The target is a CN hydrolase domain-containing protein from Paenibacillus.

Target sequence: MKILVSQPKLERNLEQLQAEFMMYPDITAAVFPEGYLHTNLSLACELAARTRTLVISGSKNPKDRAVIINREGEIVMDRAKYSGYESVKEEGLLITPILCDELVLREVEEANSPRTDLFVQPIGVGMFSEEQFDEWVAKAKEIASRHHAMVIGTSHADGSFRGSEVSLPIAYWIDRDGEPLFISKCDVRSRVVDLRTKEITVCEPAVKEDVS

Starting minibinder: MTVAQAFKELMKAVSGNKALTRLGYALWSLYADQYDYYDDDDDDDDDDEIDELFINLFQSIIELYKALQ

This is the structural model for those sequences.
Amino acid sequence: MKILVSQPKLERNLEQLQAEFMMYPDITAAVFPEGYLHTNLSLACELAARTRTLVISGSKNPKDRAVIINREGEIVMDRAKYSGYESVKEEGLLITPILCDELVLREVEEANSPRTDLFVQPIGVGMFSEEQFDEWVAKAKEIASRHHAMVIGTSHADGSFRGSEVSLPIAYWIDRDGEPLFISKCDVRSRVVDLRTKEITVCEPAVKEDVS
Amino acid sequence: MTVAQAFKELMKAVSGNKALTRLGYALWSLYADQYDYYDDDDDDDDDDEIDELFINLFQSIIELYKALQ
Repeated sequence: MKILVSQPKLERNLEQLQAEFMMYPDITAAVFPEGYLHTNLSLACELAARTRTLVISGSKNPKDRAVIINREGEIVMDRAKYSGYESVKEEGLLITPILCDELVLREVEEANSPRTDLFVQPIGVGMFSEEQFDEWVAKAKEIASRHHAMVIGTSHADGSFRGSEVSLPIAYWIDRDGEPLFISKCDVRSRVVDLRTKEITVCEPAVKEDVS
Repeated sequence: MTVAQAFKELMKAVSGNKALTRLGYALWSLYADQYDYYDDDDDDDDDDEIDELFINLFQSIIELYKALQ
């Protein structure tokens, strides 16, 4: 099972999704950041069906929601941020989204938590400090180990919150024992990860400015 | 001082205290809810008042925590 872990720029037309699905047709699923689908759920569903790719991301319809679109283009999860954790079974995996700062604000309690093979964390913009970066990585490792489940998280490549001059884009893949398979700080290249082999392929940029 | 700098100071000051760490992130979430990183049309005057509110709040929590130790 191959999963694209994408760090797109802030954009509203799913341009990086479309380019990356064309470049990596062998992926089974793709993870995009919080809010990346924006209000374009219909287009995202169409693209998921056309390419037969599971899409895990966030939308702003309304702000903010955790969304999973299956390979048939059907929305199988659409929950409000902070509404509680739910899982869906897709492609033989029990998948539980953790939307951005839910990681640190909502405990994934052992009691009453959904059974999970893979936690997926759409993050908005990057971390605003090294301390926040370290804390979120540490929490992701703890959740992975406690639940014996993998964690994949990814943020946008750019953007920041107002009142912050610092943004540290982040992505990670944590194994079931809490050991990181990769941690990315400010390296905004997308990655294709293979859950079976644990192989990681760093992607070429989908759009190059200076192609000759 | 920016809101993010004040928040960073809060999280550092309360490090190791689970309840205050959760409060800090909840307050950051309320601040972030005032701002959408996809929306560039913010009114700067209104934002200055909100920023100052959150800066003062974060600093007050630090002062309270230190006073109670």

Nothing here was measured in a lab: all structures and outcomes are computational predictions.

## Candidate 1: Tyr25→Lys

Tyr25, in the binder's second helix, lay against target Val104 and Leu105 and hydrogen-bonded to Glu135. With Lys there, predicted binding was weaker than for the starting design, which remained the current lead. No reliable bound structure emerged. Lysine could in principle pair with Glu135, but probably could not replace the ring's broad nonpolar surface.

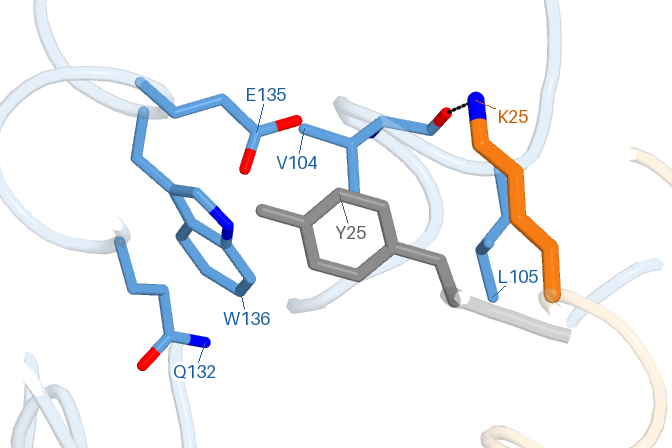
Binder Tyr25→Lys near target Val104, Leu105 and Glu135, with the old side chain gray, the new one orange and target residues blue. Each close-up shows one of several predicted models, with close polar atoms joined by dashes; the discussion ignores those that don't recur across predictions.

## Candidate 2: Tyr35→Thr

The binder's loop residue Tyr35 rested on target Phe161 and Arg162. Given Thr, the binder was expected to bind worse, and the substitution was dropped. Its placement was uncertain, but a short, branched side chain would plausibly cover less of those two residues.

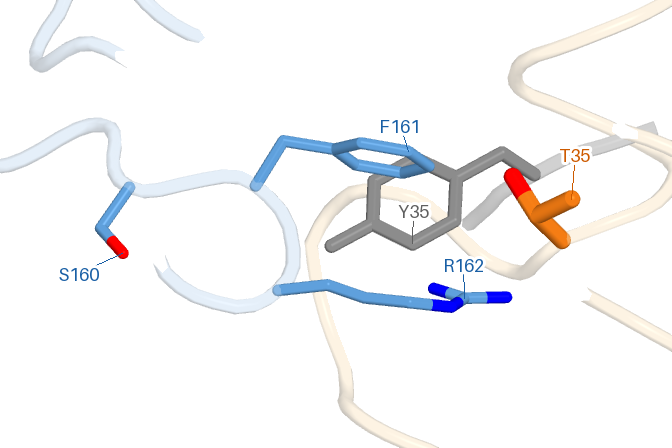
Tyr35→Thr beside target Phe161 and Arg162.

## Candidate 3: Tyr35→Phe

This substitution removed only the hydroxyl from the same ring on target Phe161 and Arg162. The predicted effect was about nil, so Tyr stayed. Although the bound arrangement was unreliable, the contrast with Thr suggested that the ring mattered more than the hydroxyl.

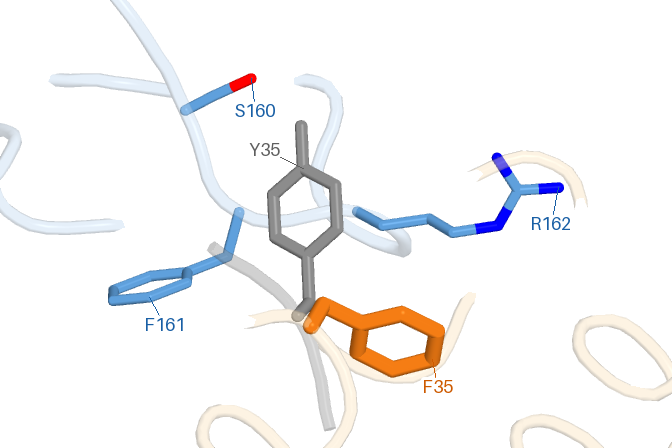
Tyr35→Phe laid onto the earlier design's pose, beside target Phe161 and Arg162.

## Candidate 4: Phe7→Tyr and Asp42→Glu

Phe7, in the binder's first helix, touched target Phe128, while loop residue Asp42 had no consistent partner. The pair made a tighter predicted binder, which became the current lead.

Tyr7 kept the Phe128 contact, and Glu42 stayed unengaged. Elsewhere, binder Lys8 reached Phe128 and Arg22 hydrogen-bonded to the backbone of target Val104 and Leu105, while Thr2 left target Gly163. A small repositioning may have helped, but neither substitution could be credited alone.

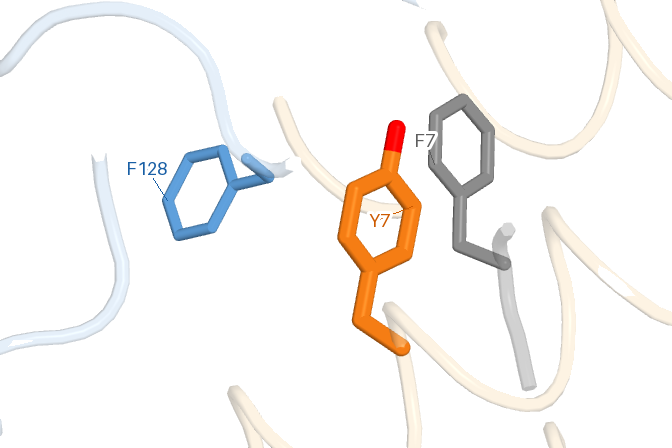
Phe7→Tyr next to target Phe128.

## Candidate 5: Thr2→His and Asp51→Tyr

Near the binder's N-terminus, Thr2 grazed target Ser164, and in the third helix Asp51 formed a salt bridge with target Arg162. Against the current lead, this variant bound more weakly in the prediction and was set aside. It had no dependable docked structure. Losing the charge pair was a plausible cause, though His2 may have contributed.

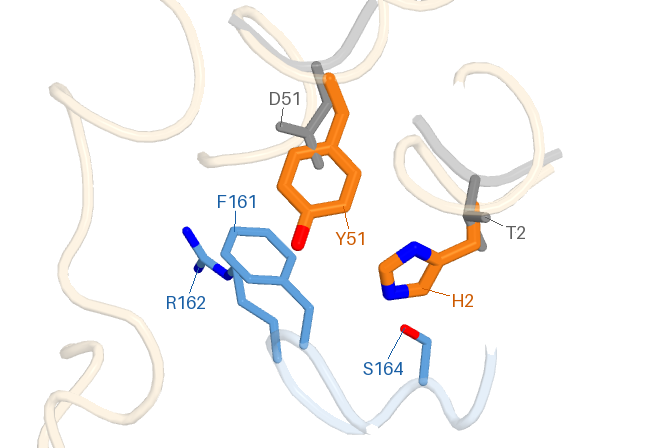
Asp51→Tyr and Thr2→His, with target Phe161, Arg162 and Ser164.

## Candidate 6: Asp36→Leu

Binder loop residue Asp36 hydrogen-bonded to target His38. With Leu, the binder was expected to bind far worse, so Asp was kept. The complex could not be placed with confidence. Leucine cannot make that hydrogen bond, and probably suited this polar region poorly.

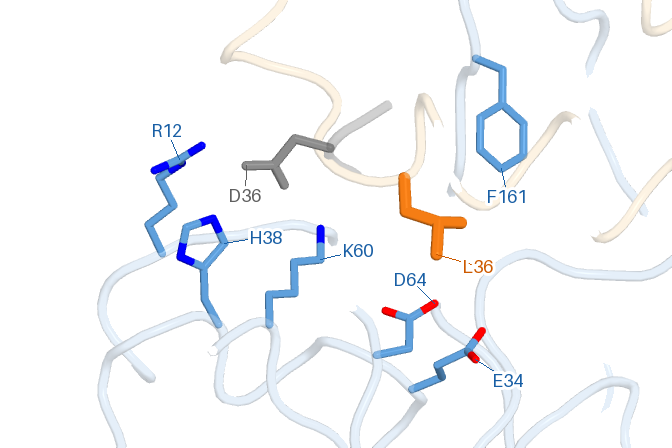
Asp36→Leu among target Arg12, Glu34, His38 and Lys60.

## Candidate 7: Tyr25→Val and Tyr31→Trp

Both positions lay in the binder's second helix. Tyr25 touched target Val104, Leu105 and Gln132 and hydrogen-bonded to Glu135, while Tyr31 touched Phe161 and hydrogen-bonded to Arg162. The computed effect was unfavorable, and neither substitution was retained.

No trustworthy pose resulted. Both hydroxyls were gone, and Val, like Lys earlier, lacked a ring at position 25, but the blame could not be divided.

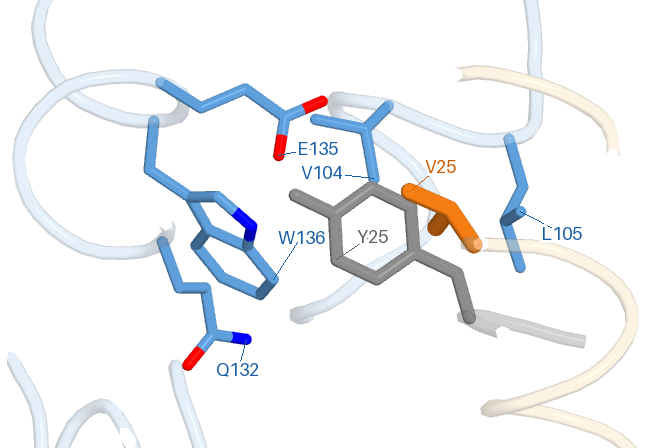
Tyr25→Val facing target Val104, Leu105, Glu135 and Trp136.

## Candidate 8: Met11→Leu and Asp47→Gly

Met11, in the binder's first helix, made no lasting target contact, and Asp47, in the third, only brushed target Arg162. Together the substitutions tightened predicted binding, and both entered the current lead. Leu11 lightly touched target Phe128, Ser129 and Gln132, while Gly47 had no steady partner. Such faint contacts did not explain the gain.

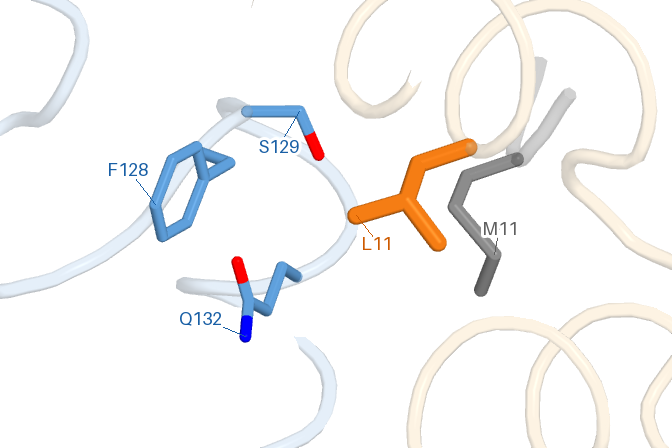
Met11→Leu near target Phe128, Ser129 and Gln132.

## Candidate 9: Arg22→Lys and Tyr31→Phe

In the binder's second helix, Arg22 touched target Leu105, hydrogen-bonded to the Val104 backbone and formed a salt bridge with Glu107. Tyr31 still met target Phe161 and hydrogen-bonded to Arg162. The variant came out weaker than the current lead in the prediction and was discarded.

Lys22 kept only Leu105, and Phe31 lay against Phe161 and Arg162 without the hydrogen bond. Polar contacts lost at either position could have been responsible.

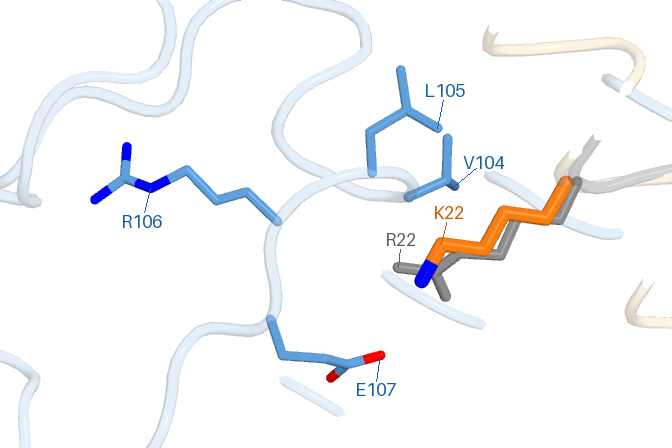
Arg22→Lys alongside target Val104, Leu105 and Glu107.

## Candidate 10: Tyr7→Lys and Ala32→Leu

Binder Tyr7 leaned on target Phe128, and Ala32, in the second helix, on target Phe161. Given both substitutions, the binder was predicted to bind far worse, leaving the current lead unchanged. No credible complex was obtained. Lys removed an aromatic contact and Leu may have crowded Phe161, so either could have done the damage.

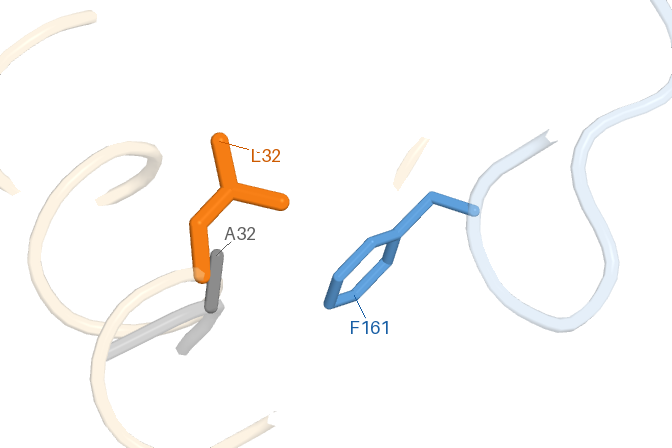
Ala32→Leu next to target Phe161.

## Candidate 11: Tyr35→Phe

This substitution came up again in a changed binder, where Tyr35 touched target Arg162 and its backbone hydrogen-bonded to Lys60. The predicted effect was now favorable, and Phe35 joined the current lead.

The ring contacted both Phe161 and Arg162. Binder Tyr31 also settled against Arg162, and Arg22 and Asp40 gained salt bridges to target Glu135 and Arg12 respectively, though Tyr37 lost target Val125. Phe may have seated better here, but its earlier neutral result suggested that the benefit depended on the surrounding sequence.

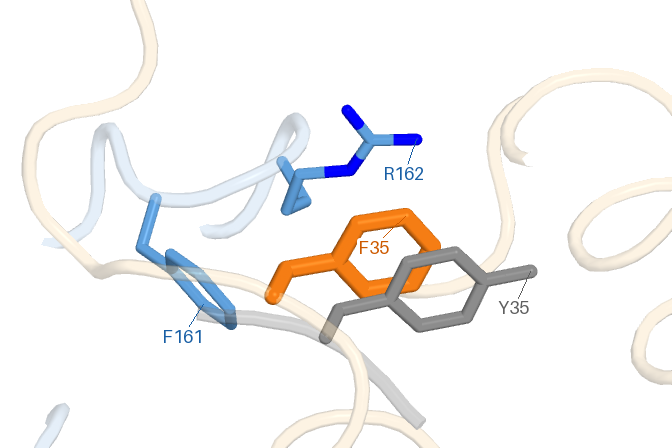
Tyr35→Phe beside target Phe161 and Arg162.

## Candidate 12: Ala32→Asp

The methyl group of binder Ala32 sat against target Phe161. Asp made a far looser predicted binder and was rejected. It still touched Phe161, but binder Ser15 and Gly16 lost hydrogen bonds to target Glu131, and Arg22 switched from target Glu135 to Glu107. A carboxylate pressed against an aromatic ring was probably costly to shield from water. Together with the Leu variant, this suggested a site for something small and uncharged.

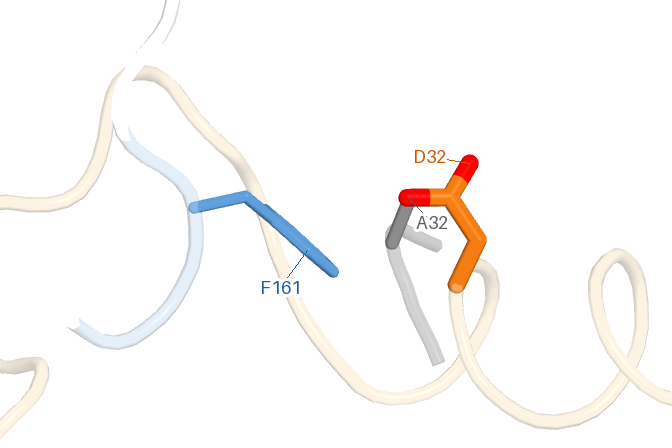
Ala32→Asp next to target Phe161.

## Candidate 13: Arg22→His

Binder Arg22 now formed a salt bridge with target Glu135. The His variant was predicted to bind more tightly and became the current lead.

His22 hydrogen-bonded to Glu135 and also nestled against Val104 and Leu105. Binder Ser29 gained a hydrogen bond to target Lys81, as did the Ala32 backbone to target Lys60. A compact polar ring seemed to serve both the nonpolar patch and the acid, whereas Lys had reached only Leu105.

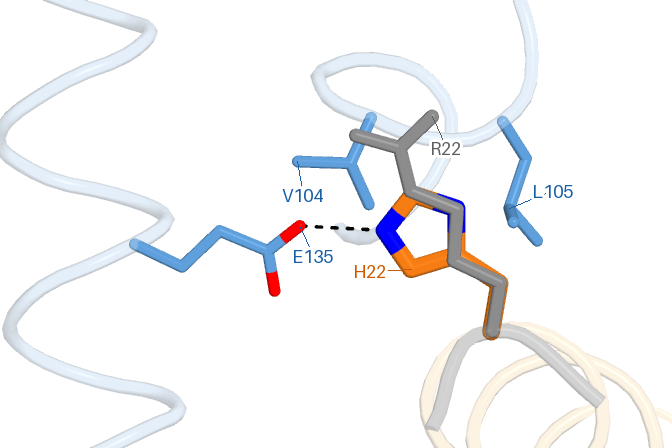
Arg22→His with target Val104, Leu105 and Glu135.

## Candidate 14: Tyr38→Phe

Binder loop residue Tyr38 lay against target Glu11, Arg12 and His38. With Phe, the binder was expected to bind better, and the substitution was carried forward.

Phe38 kept those neighbors and added target Leu10 and a backbone hydrogen bond to Arg12. Binder Ser29 reached target Asp101 and Tyr37 reached Lys60, while Leu11 left Phe128 and Asp33 lost a salt bridge to Lys60. The hydroxyl had no steady hydrogen bond in the preceding lead, so removing it may have let the ring sit closer.

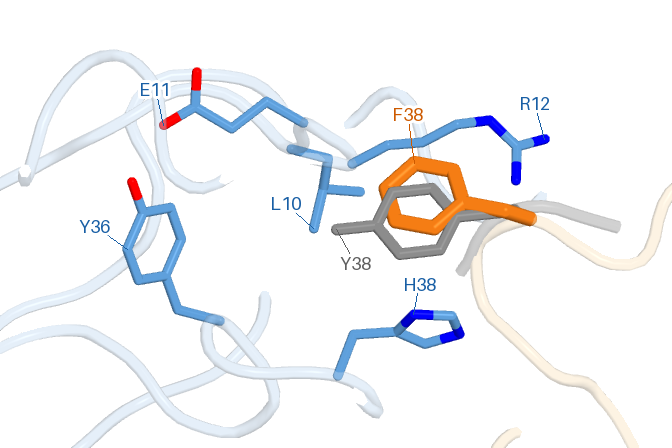
Tyr38→Phe among target Leu10, Glu11, Arg12 and His38.

## Candidate 15: Phe35→Tyr and Gly47→Asp

Both substitutions restored starting residues. Binder Phe35 touched target Phe161 and Arg162, with its backbone bonded to Lys60, and Gly47 skimmed Arg162. The computed effect was roughly neutral, so the current lead stood. Tyr35 made the same contacts as Phe, and Asp47 found no stable partner, which again suggested that either ring could serve at position 35.

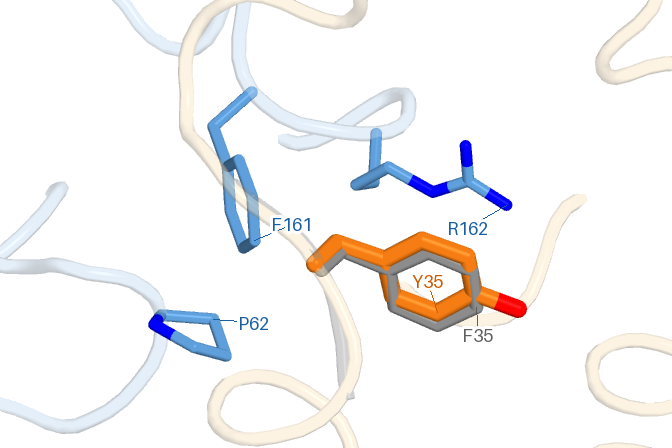
Phe35→Tyr near target Pro62, Phe161 and Arg162.

## Candidate 16: Ser15→Gln and Asp33→Tyr

Binder loop residue Ser15 hydrogen-bonded to target Glu131. Asp33, in the second helix, touched target Lys63 and sat near the like-charged Asp64. The pair made a looser predicted binder and was not kept.

Gln15 retained the Glu131 bond, and Tyr33 met Lys63 through both packing and a backbone hydrogen bond. Binder Phe35 and Asp36 gained bonds to target Lys63 and His38, but Ala32 and Phe35 lost their backbone bonds to Lys60. That shift may have outweighed relief of the charge repulsion, though neither substitution was tested alone.

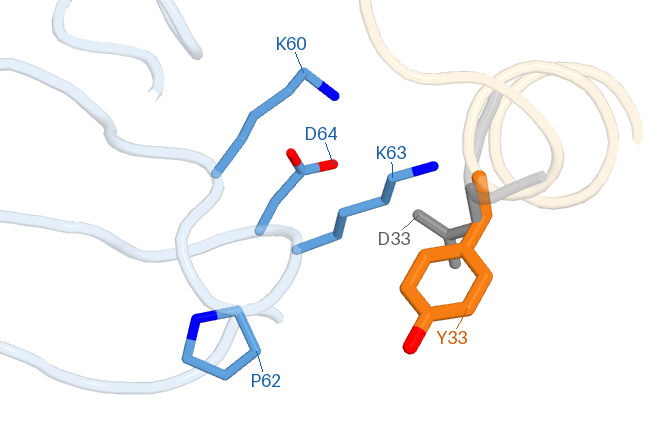
Asp33→Tyr near target Lys60, Lys63 and Asp64.

## The final design and what the predictions favor

Candidate 14 was the best overall, with a confidently modelled interface and far better predicted binding than the start. It carried Phe7→Tyr, Met11→Leu, Arg22→His, Tyr35→Phe, Tyr38→Phe, Asp42→Glu and Asp47→Gly.

Final sequence: MTVAQAYKELLKAVSGNKALTHLGYALWSLYADQFDYFDDDEDDDDGDEIDELFINLFQSIIELYKALQ

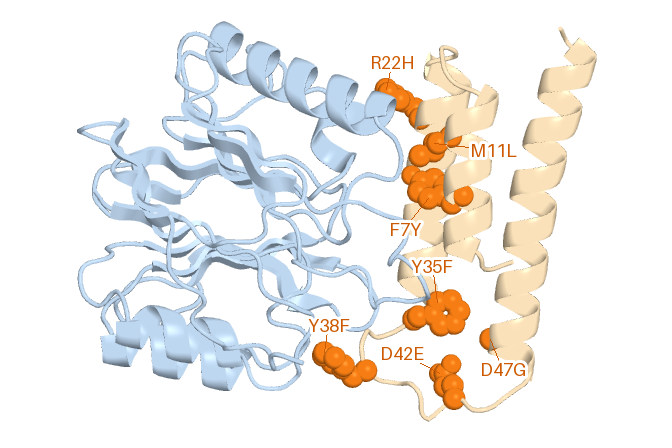
The final complex, with the target pale blue, the binder pale orange and side chains that differ from the start as orange spheres.

The predictions favored aromatic rings over the target's nonpolar patches. Binder Tyr7 and Trp28 covered target Phe128, while His22 and Tyr25 covered Val104 and Leu105 and both hydrogen-bonded to Glu135. Around target Phe161 and Arg162, the preferred set was Tyr31 with its hydroxyl, a small Ala32, and Phe or Tyr at 35. Binder Tyr37, never varied, and Phe38 met the region around target Leu10.

The favored designs also kept Asp36, the salt bridge from Asp51 to target Arg162, and backbone hydrogen bonds to target Lys60. The clearest things to avoid were Asp at 32 and Leu at 36, followed by Lys at 25 and Thr at 35. Bulk at 32 or 33 and replacements for Tyr31 or Asp51 also looked unfavorable, though those appeared only alongside a second substitution.